A tyrosine on one of the target's strands meets a histidine, a glutamate and a leucine of the starting binder, all at once. The target is a peptidylprolyl isomerase from Emiliania huxleyi, possibly a single domain of it, and the binder is an 85-residue miniprotein. Every structure and every effect on binding here is a computed prediction, not a measurement.

Target sequence: TAPGFKYKFLREGGGEKPQPFQKVFVHYTGYLTDGTRFDTSYKPSYKADLKGAEEPFGFRLNKGKVISGWEGIVSGMTVGQRVVVYIPPEYAYGEQGAGSKIPPNSPLVFYMELVKL

Starting binder: MSFEELLKKFEYLEFVSDSPVHIHEEGDEMLLIFVVNGDLEVYEVEKMEVLSEEENRTIYKFKTKDGRTIILVKEGNRVFRRVEN

A model of the two together, with the target as the first chain:
């Protein structure tokens, strides 16, 4: 892993490892280092029906759809694994930050589960 | 228990200046997540007890699944902890 990038696996998955460019589905909760939860897949979006509010987030690996820290950690996971990861800003949103929720130069902490492929 | 009594009882509480605690309670997990000096420390929590709750200070006792006890004091922006075992 890159310098400053730290992680701890909580569960052995035992499932398949994703292939390059494969669509993957994750559950996650993201935190700033001040304790602020800035995003989670465990709460409903306004587009989810009431019944299915906690849908995993799907994205295709290696297509630049997510921060590079996610690319690094998810590509090394197997289905069923759960991880806590610390991502330095250069592998997250860098000097620009993201919107109103993620200030410039913010390291991020994520809890992540690779749910399915 | 008052903060002064807690300090006397535990003598030393480690100040965790750059690592506010992250109490994670999603995905059927309860975790304490610390970032201390660039290192990630994660504890799986079996149970949590609030020992004291005052205007600017909350004291928690956590029992971890691996048998440790964590005393956590949040006071404004400051976080102090003691990890036993």
């Amino acid at each position: 892993t890159a310098p400053g990038f730290k992680y701890k696996f909580l569960r052995e998955g035992g499932g398949e490892k994703p292939q390059p460019f494969q669509k993957v589905f994750v559950h996650y909760t993201g935190y700033l280092t001040d304790g602020t939860r800035f995003d989670t897949s465990y709460k409903p979006s306004y587009k989810a029906d009431l019944k299915g509010a906690e849908e995993p987030f799907g994205f295709r690996l290696n297509k630049g759809k997510v921060i590079s820290g996610w690319e690094g950690i998810v590509s090394g996971m197997t289905v069923g694994q759960r991880v806590v990861v610390y991502i330095p800003p250069e592998y997250a949103y860098g000097e620009q930050g993201a919107g109103s929720k993620i200030p410039p130069n913010s390291p991020l902490v994520f809890y992540m589960e690779l749910v399915k492929l | 228990m008052s903060f002064e009594e807690l300090l006397k009882k535990f003598e030393y509480l480690e100040f965790v200046s750059d690592s506010p605690v992250h109490i994670h309670e999603e995905g059927d997990e309860m975790l304490l997540i610390f970032v201390v000096n660039g290192d990630l420390e994660v504890y799986e929590v079996e149970k949590m007890e609030v020992l004291s709750e005052e205007e600017n200070r909350t004291i928690y006792k956590f029992k971890t699944k691996d048998g440790r006890t964590i005393i956590l004091v949040k006071e404004g922006n400051r976080v102090f902890r003691r990890v036993e075992n």

That tyrosine is the target's Y111, and the binder lays its strands and loops across the surface around it. Each candidate makes replacements in the binder and is compared with the baseline, the best design up to that point.

## Candidate 1

Q: What's the likely effect of L31E and D39S?

A: Likely a large loss in binding. In the baseline, the binder's second-strand L31 rests against the target's L10 and Y111, while its third-strand D39 forms a salt bridge with the target's K6. The candidate cannot be placed reliably, so its contacts are unknown. Putting charge on a greasy patch and removing a charge pair could both hurt.

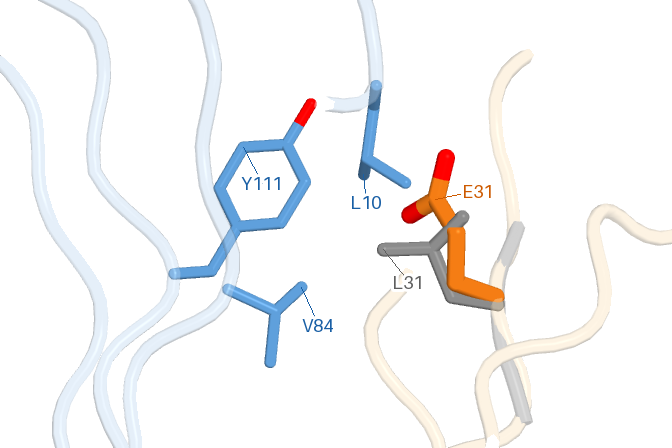
L31E beside the target's L10, V84 and Y111, with the old side chain gray, the new one orange and target residues blue. Only one of the repeated predictions is pictured each time, with dashes for its possible hydrogen bonds; the text goes by what most predictions agree on, which may be fewer bonds.

## Candidate 2

Q: Does binding survive V21L and H24L intact?

A: No, it is predicted to weaken. Both lie on the binder's first strand, where position 21 has little contact either way. H24 sits against the target's Y31 and Y111 and hydrogen-bonds to Y31. Leucine keeps the packing but cannot make that bond. The neighbouring binder loop also loses links to the target's R37 and R82, suggesting that histidine helps position this region.

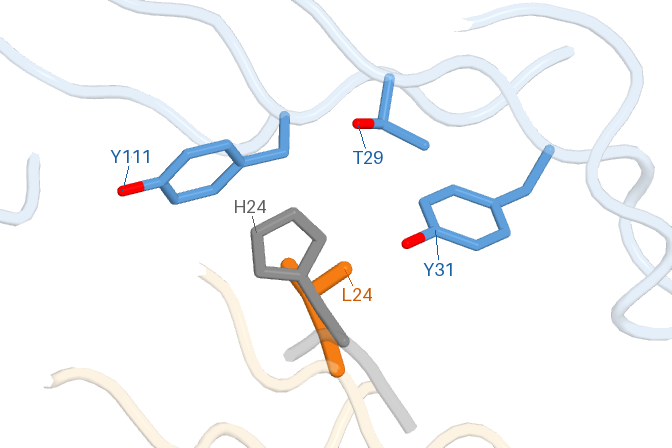
H24L with the target's T29, Y31 and Y111.

## Candidate 3

Q: Could H22F, E26D and D39E give the binder a tighter hold?

A: Yes, a tighter hold is predicted, and this becomes the baseline. On the first strand, F22 keeps histidine's contacts with the target's Y31, T33 and V109 and adds G35, plausibly because a nonpolar ring suits that surface. The shorter loop residue D26 retains the hydrogen bond to the target's T29 and the salt bridge to R37, and nestles closer against T29.

The binder's E39 still pairs with the target's K6, and its E29 gains a hydrogen bond to Y111. The replacements arrive together, so none can claim the credit.

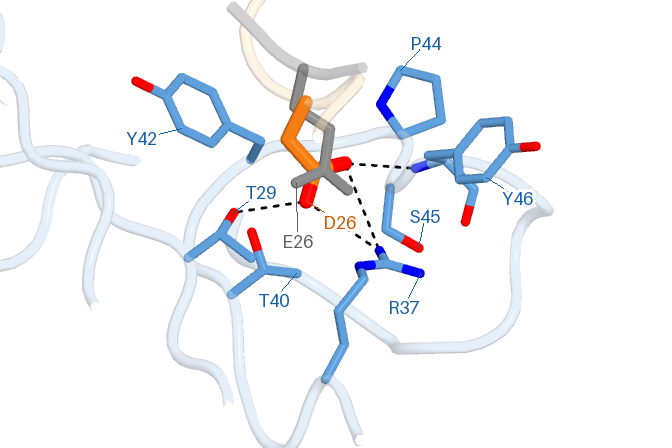
E26D among target residues including T29, R37, T40 and Y42.

## Candidate 4

Q: Do F22L, E29D and L31F weaken or strengthen the grip?

A: They are predicted to weaken it greatly. The binder's L22 loses the target's T33. Its loop residue D29 keeps salt bridges to the target's R11 and R82 but no longer touches Y111, while F31 contacts the same residues leucine did. The binder's D26 also loses its bonds to the target's T29 and R37. A bulkier ring at 31 might displace the loop, but that is not tested alone.

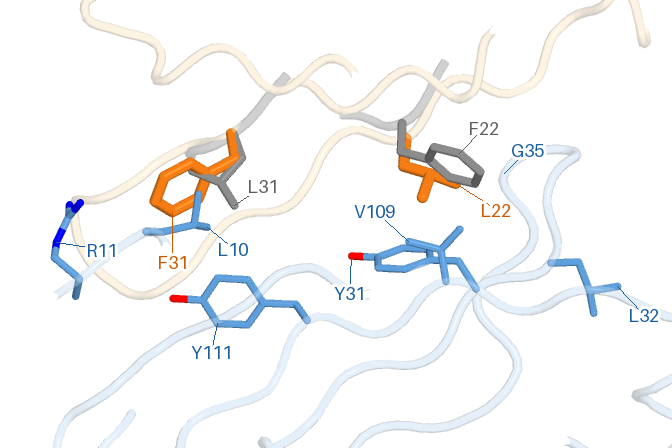
F22L and L31F with target residues including L10, Y31, V109 and Y111.

## Candidate 5

Q: What verdict would you give I23R and E39A?

A: Unfavourable; predicted binding goes down. The binder's first-strand position 23 only grazes the target's Y31, before and after. Alanine at 39 has neither the reach nor the charge to pair with the target's K6, and the binder's E29 loses its hydrogen bond to Y111. The missing salt bridge is a plausible cause.

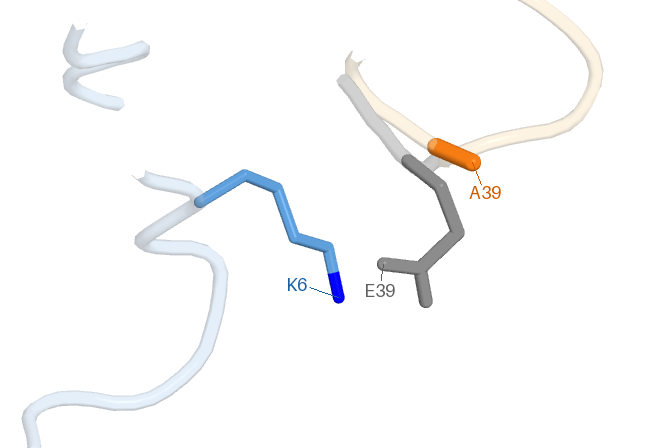
E39A with the target's K6.

## Candidate 6

Q: What's the likely effect of H24D and E54G?

A: Likely a large loss in binding. The binder's D24 merely brushes the target's Y31 and R37, giving up histidine's hydrogen bond and its packing against both tyrosines. A small, charged side chain seems poorly suited to this aromatic spot. The binder's position 54 makes no lasting contact, though glycine could loosen its fourth strand.

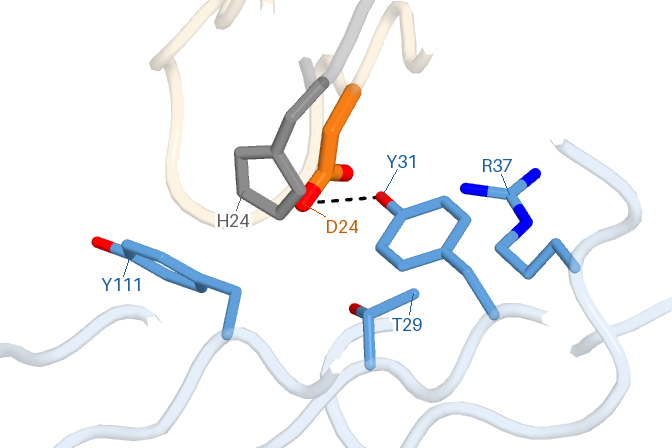
H24D with the target's T29, Y31, R37 and Y111.

## Candidate 7

Q: Does binding survive E39D, L40Y and V42Q intact?

A: No, it is predicted to weaken sharply, and no dependable binding geometry emerges. All are on the binder's third strand. In the baseline, L40 fits against the target's K6, Y7, V84, V85 and Y86, and V42 against K8 and V84. Tyrosine may be too bulky and glutamine too polar. D39 already reaches the target's K6 in the starting design, making it a less likely culprit.

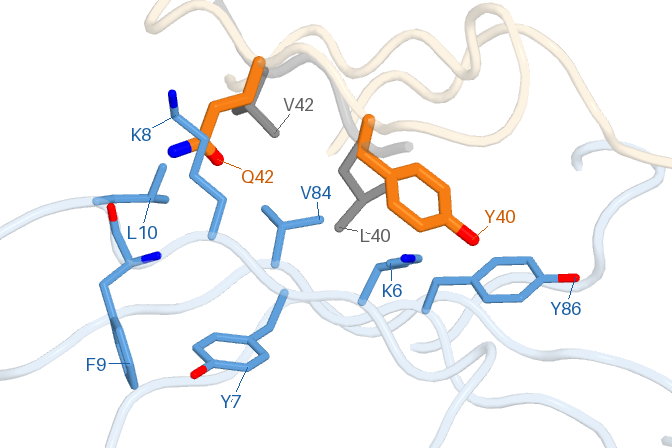
L40Y and V42Q overlaid on the baseline pose, near target residues including K6, Y7, K8 and V84.

## Candidate 8

Q: Could F22Q, I33V and L40Y give the binder a tighter hold?

A: No, a much looser hold is expected, again with no trustworthy placement. Glutamine replaces the binder's ring against the target's Y31 and V109, and valine shortens a second-strand side chain that starts out touching the target's V84. L40Y recurs from candidate 7, which makes crowding at 40 a suspect without proving it.

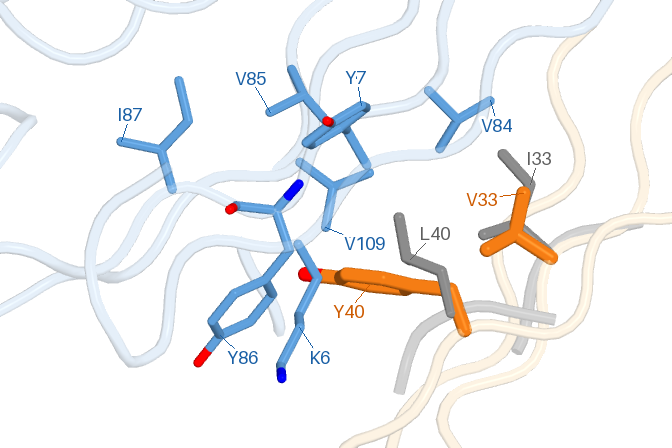
L40Y and I33V overlaid on the baseline pose, near target residues including Y7, V84, Y86 and V109.

## Candidate 9

Q: Do G27I and G38E weaken or strengthen the grip?

A: They weaken it, by prediction. Both replace glycines in binder loops. I27 touches the target's Y111 but gives up a backbone hydrogen bond to R82, and the binder's D26 loses its bond to the target's T29. New backbone bonds from the binder's E38 and V42 to the target's K6 and K8 apparently don't compensate. These loops may need glycine's freedom to bend.

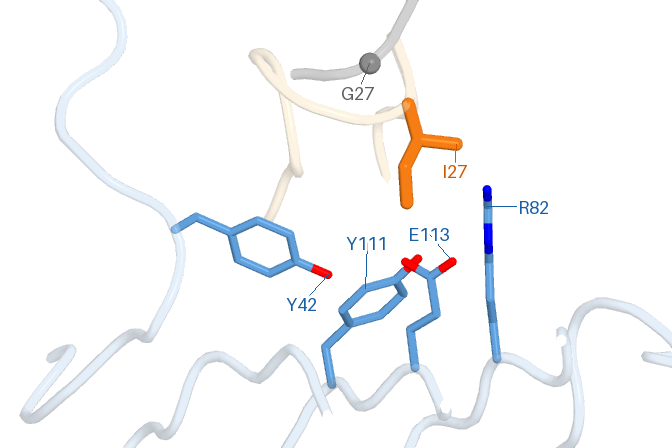
G27I with the target's Y42, R82, Y111 and E113, the old binder overlaid on the new pose.

## Candidate 10

Q: What verdict would you give P20G and E29D?

A: Favourable; predicted binding goes up, and both join the baseline. The binder's first-strand G20 has less contact with the target's T33 than proline did, while D29 keeps its links to the target's R11, R82 and Y111. The gains appear elsewhere: the binder's D18 meets the target's P107, D26 hydrogen-bonds to T40, and V35 reaches T33.

The binder's G27 does lose its bond to the target's R82. Removing proline may let the strand settle, but neither replacement is isolated, and E29D also features in candidate 4, so context seems to matter.

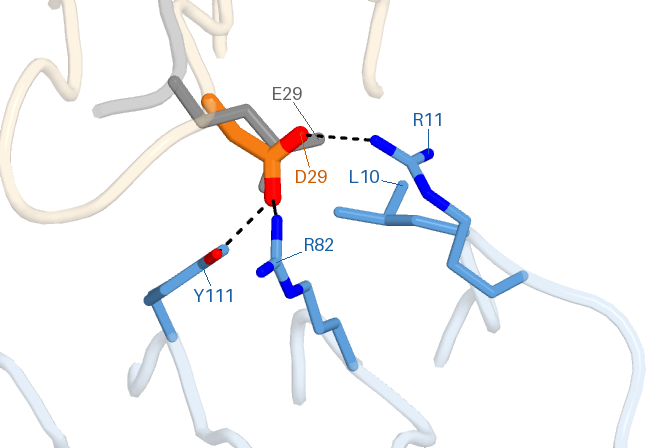
E29D with the target's L10, R11, R82 and Y111.

## Candidate 11

Q: What's the likely effect of S17P, G27P and E54K?

A: Likely a large loss in binding. The binder's loop position 17 and strand position 54 stay clear of the target. P27 leans on the target's Y42, but the binder's D26 leaves T29 for R82 and Y111, and its D18 loses P107. Proline restricts the backbone and may bend these loops unhelpfully.

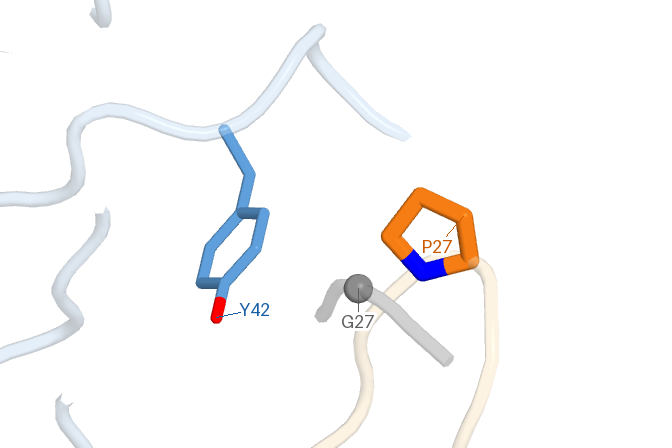
G27P with the target's Y42.

## Candidate 12

Q: Does binding survive S17P, G27P and L32V intact?

A: No, the modelled binding weakens severely. The binder's second-strand position 32 makes no persistent contact. P27 again meets the target's Y42, while the binder's D26 and D18 again lose T29 and P107. Seeing this pattern with a different third replacement points toward one or both prolines.

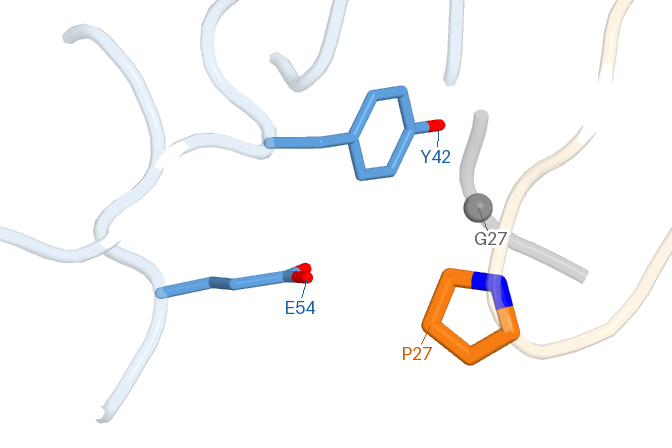
G27P with the target's Y42 and E54.

## Candidate 13

Q: Could D18I, F22L and G27I give the binder a tighter hold?

A: No, a far looser hold is predicted. The binder's D18 has a backbone hydrogen bond to the target's T33 and touches P107; I18 does neither. L22 again falls short of the target's T33, and I27 only skims Y46. The binder's D26 loses the target's T29 and R37, echoing the disturbance seen whenever glycine 27 is replaced.

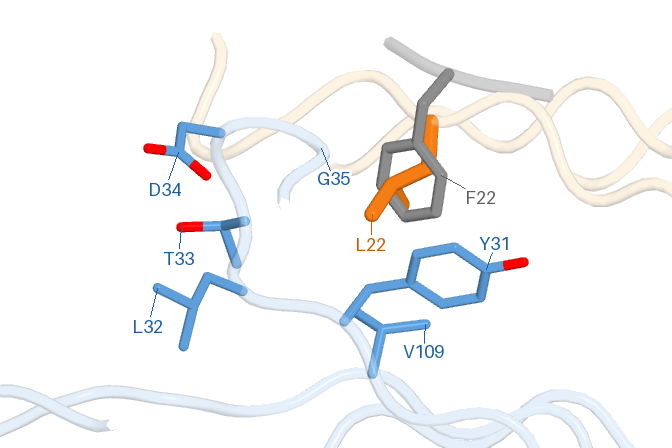
F22L with target residues including Y31, T33, G35 and V109.

## Candidate 14

Q: Do S17P and the binder's R82K weaken or strengthen the grip?

A: The prediction is that they weaken it. Neither position holds the target, and the binder's R82, on its seventh strand, is distinct from the target's R82. Even so, the binder's D29 loses its salt bridge to the target's R11, and V35 loses T33. Any effect is presumably indirect.

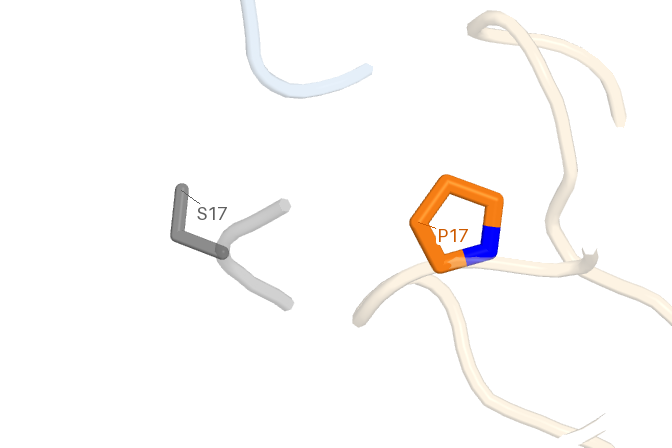
S17P, the old binder overlaid on the new pose, with no target residue near enough to draw.

## Candidate 15

Q: What verdict would you give I23V and D26S?

A: Neutral; predicted binding is flat, and the baseline stays. The binder's V23 grazes the target's Y31 as isoleucine did. S26 keeps the hydrogen bond to the target's T29 and the contact with Y42, but drops T40 and R37. New backbone bonds from the binder's G27 to the target's R82 and Y111 may offset that, so charge at 26 appears dispensable here.

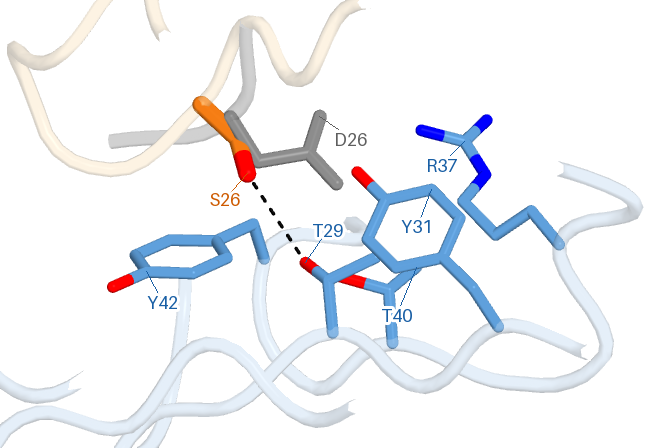
D26S with the target's T29, Y31, R37, T40 and Y42.

## Candidate 16

Q: What's the likely effect of V21G and the binder's R82K?

A: Likely a loss in binding. The binder's V21 has only a glancing contact with the target's T33, and K82 stays off the interface. Yet the binder's D18 loses the target's P107, and D26 shifts from T40 toward Y46. Glycines at both 20 and 21 may leave the first strand too floppy.

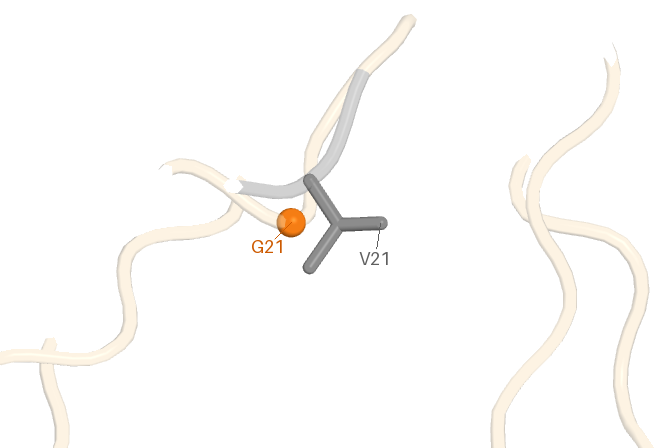
V21G, with no target residue near enough to draw.

## Candidate 17

Q: Does binding survive S17P and I23V intact?

A: No, it is expected to weaken greatly. Neither position changes its own contacts, but the binder's D18, D29 and V35 lose the target's P107, R11 and T33, respectively. I23V is tolerated in candidate 15, whereas every candidate with S17P fares worse, so proline is the stronger suspect.

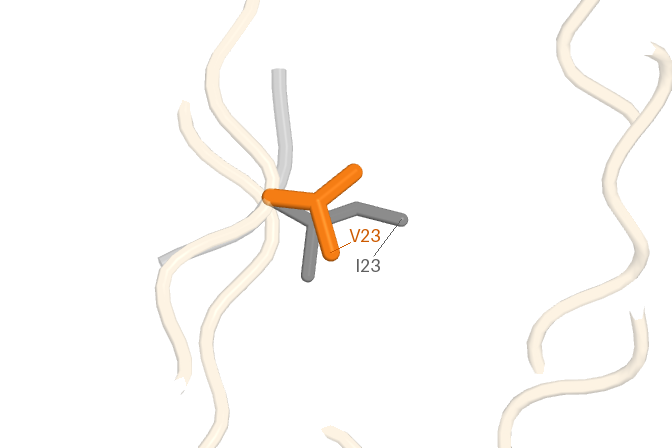
I23V, with no target residue near enough to draw.

## Candidate 18

Q: Could D18R, F22M and D26F give the binder a tighter hold?

A: No, the predicted hold is looser. The binder's R18 loses the backbone bond to the target's T33 and only brushes Y86 and P107. M22 keeps phenylalanine's contacts. F26 lies against the target's T29, R37 and Y42, but its ring cannot replace aspartate's hydrogen bonds or salt bridge. Lost polar contacts are a plausible explanation.

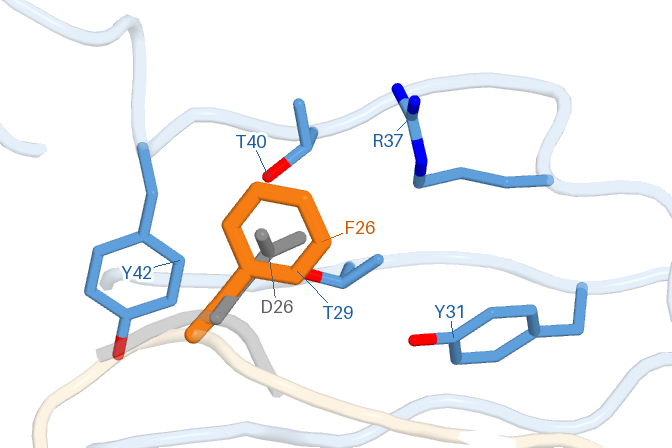
D26F with the target's T29, Y31, R37, T40 and Y42.

## What this target wants

The best design is candidate 10, carrying P20G, H22F, E26D, E29D and D39E. Its interface is modelled with confidence, and its predicted binding is far better than the start's.

Final binder: MSFEELLKKFEYLEFVSDSGVFIHEDGDDMLLIFVVNGELEVYEVEKMEVLSEEENRTIYKFKTKDGRTIILVKEGNRVFRRVEN

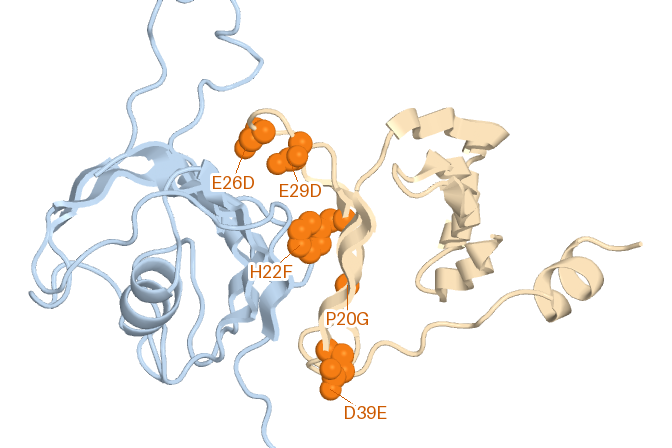
The final complex, with the target pale blue, the binder pale orange and side chains that differ from the start as orange spheres.

The predictions favour a nonpolar centre edged with acids. On the binder's first strand, they favour phenylalanine at 22 against the target's Y31 and V109, and histidine at 24 to touch both Y31 and Y111 while hydrogen-bonding to Y31. Aliphatic L31, L40 and V42 on the binder cover the target's L10, V84 and their neighbours.

Around the edge, the binder's D28, D29, E39 and E44 pair with the target's R82, R11 and K6. Binder position 26 appears to want a small hydrogen-bonding side chain facing the target's T29, while D18 supplies contacts with T33 and P107.

The predictions argue against proline at binder position 17, replacing glycine 27, charge or extra bulk at 31, tyrosine at 40, and losing histidine 24 or the acid at 39. Because every candidate combines replacements, these are patterns across designs, with no single change tested alone.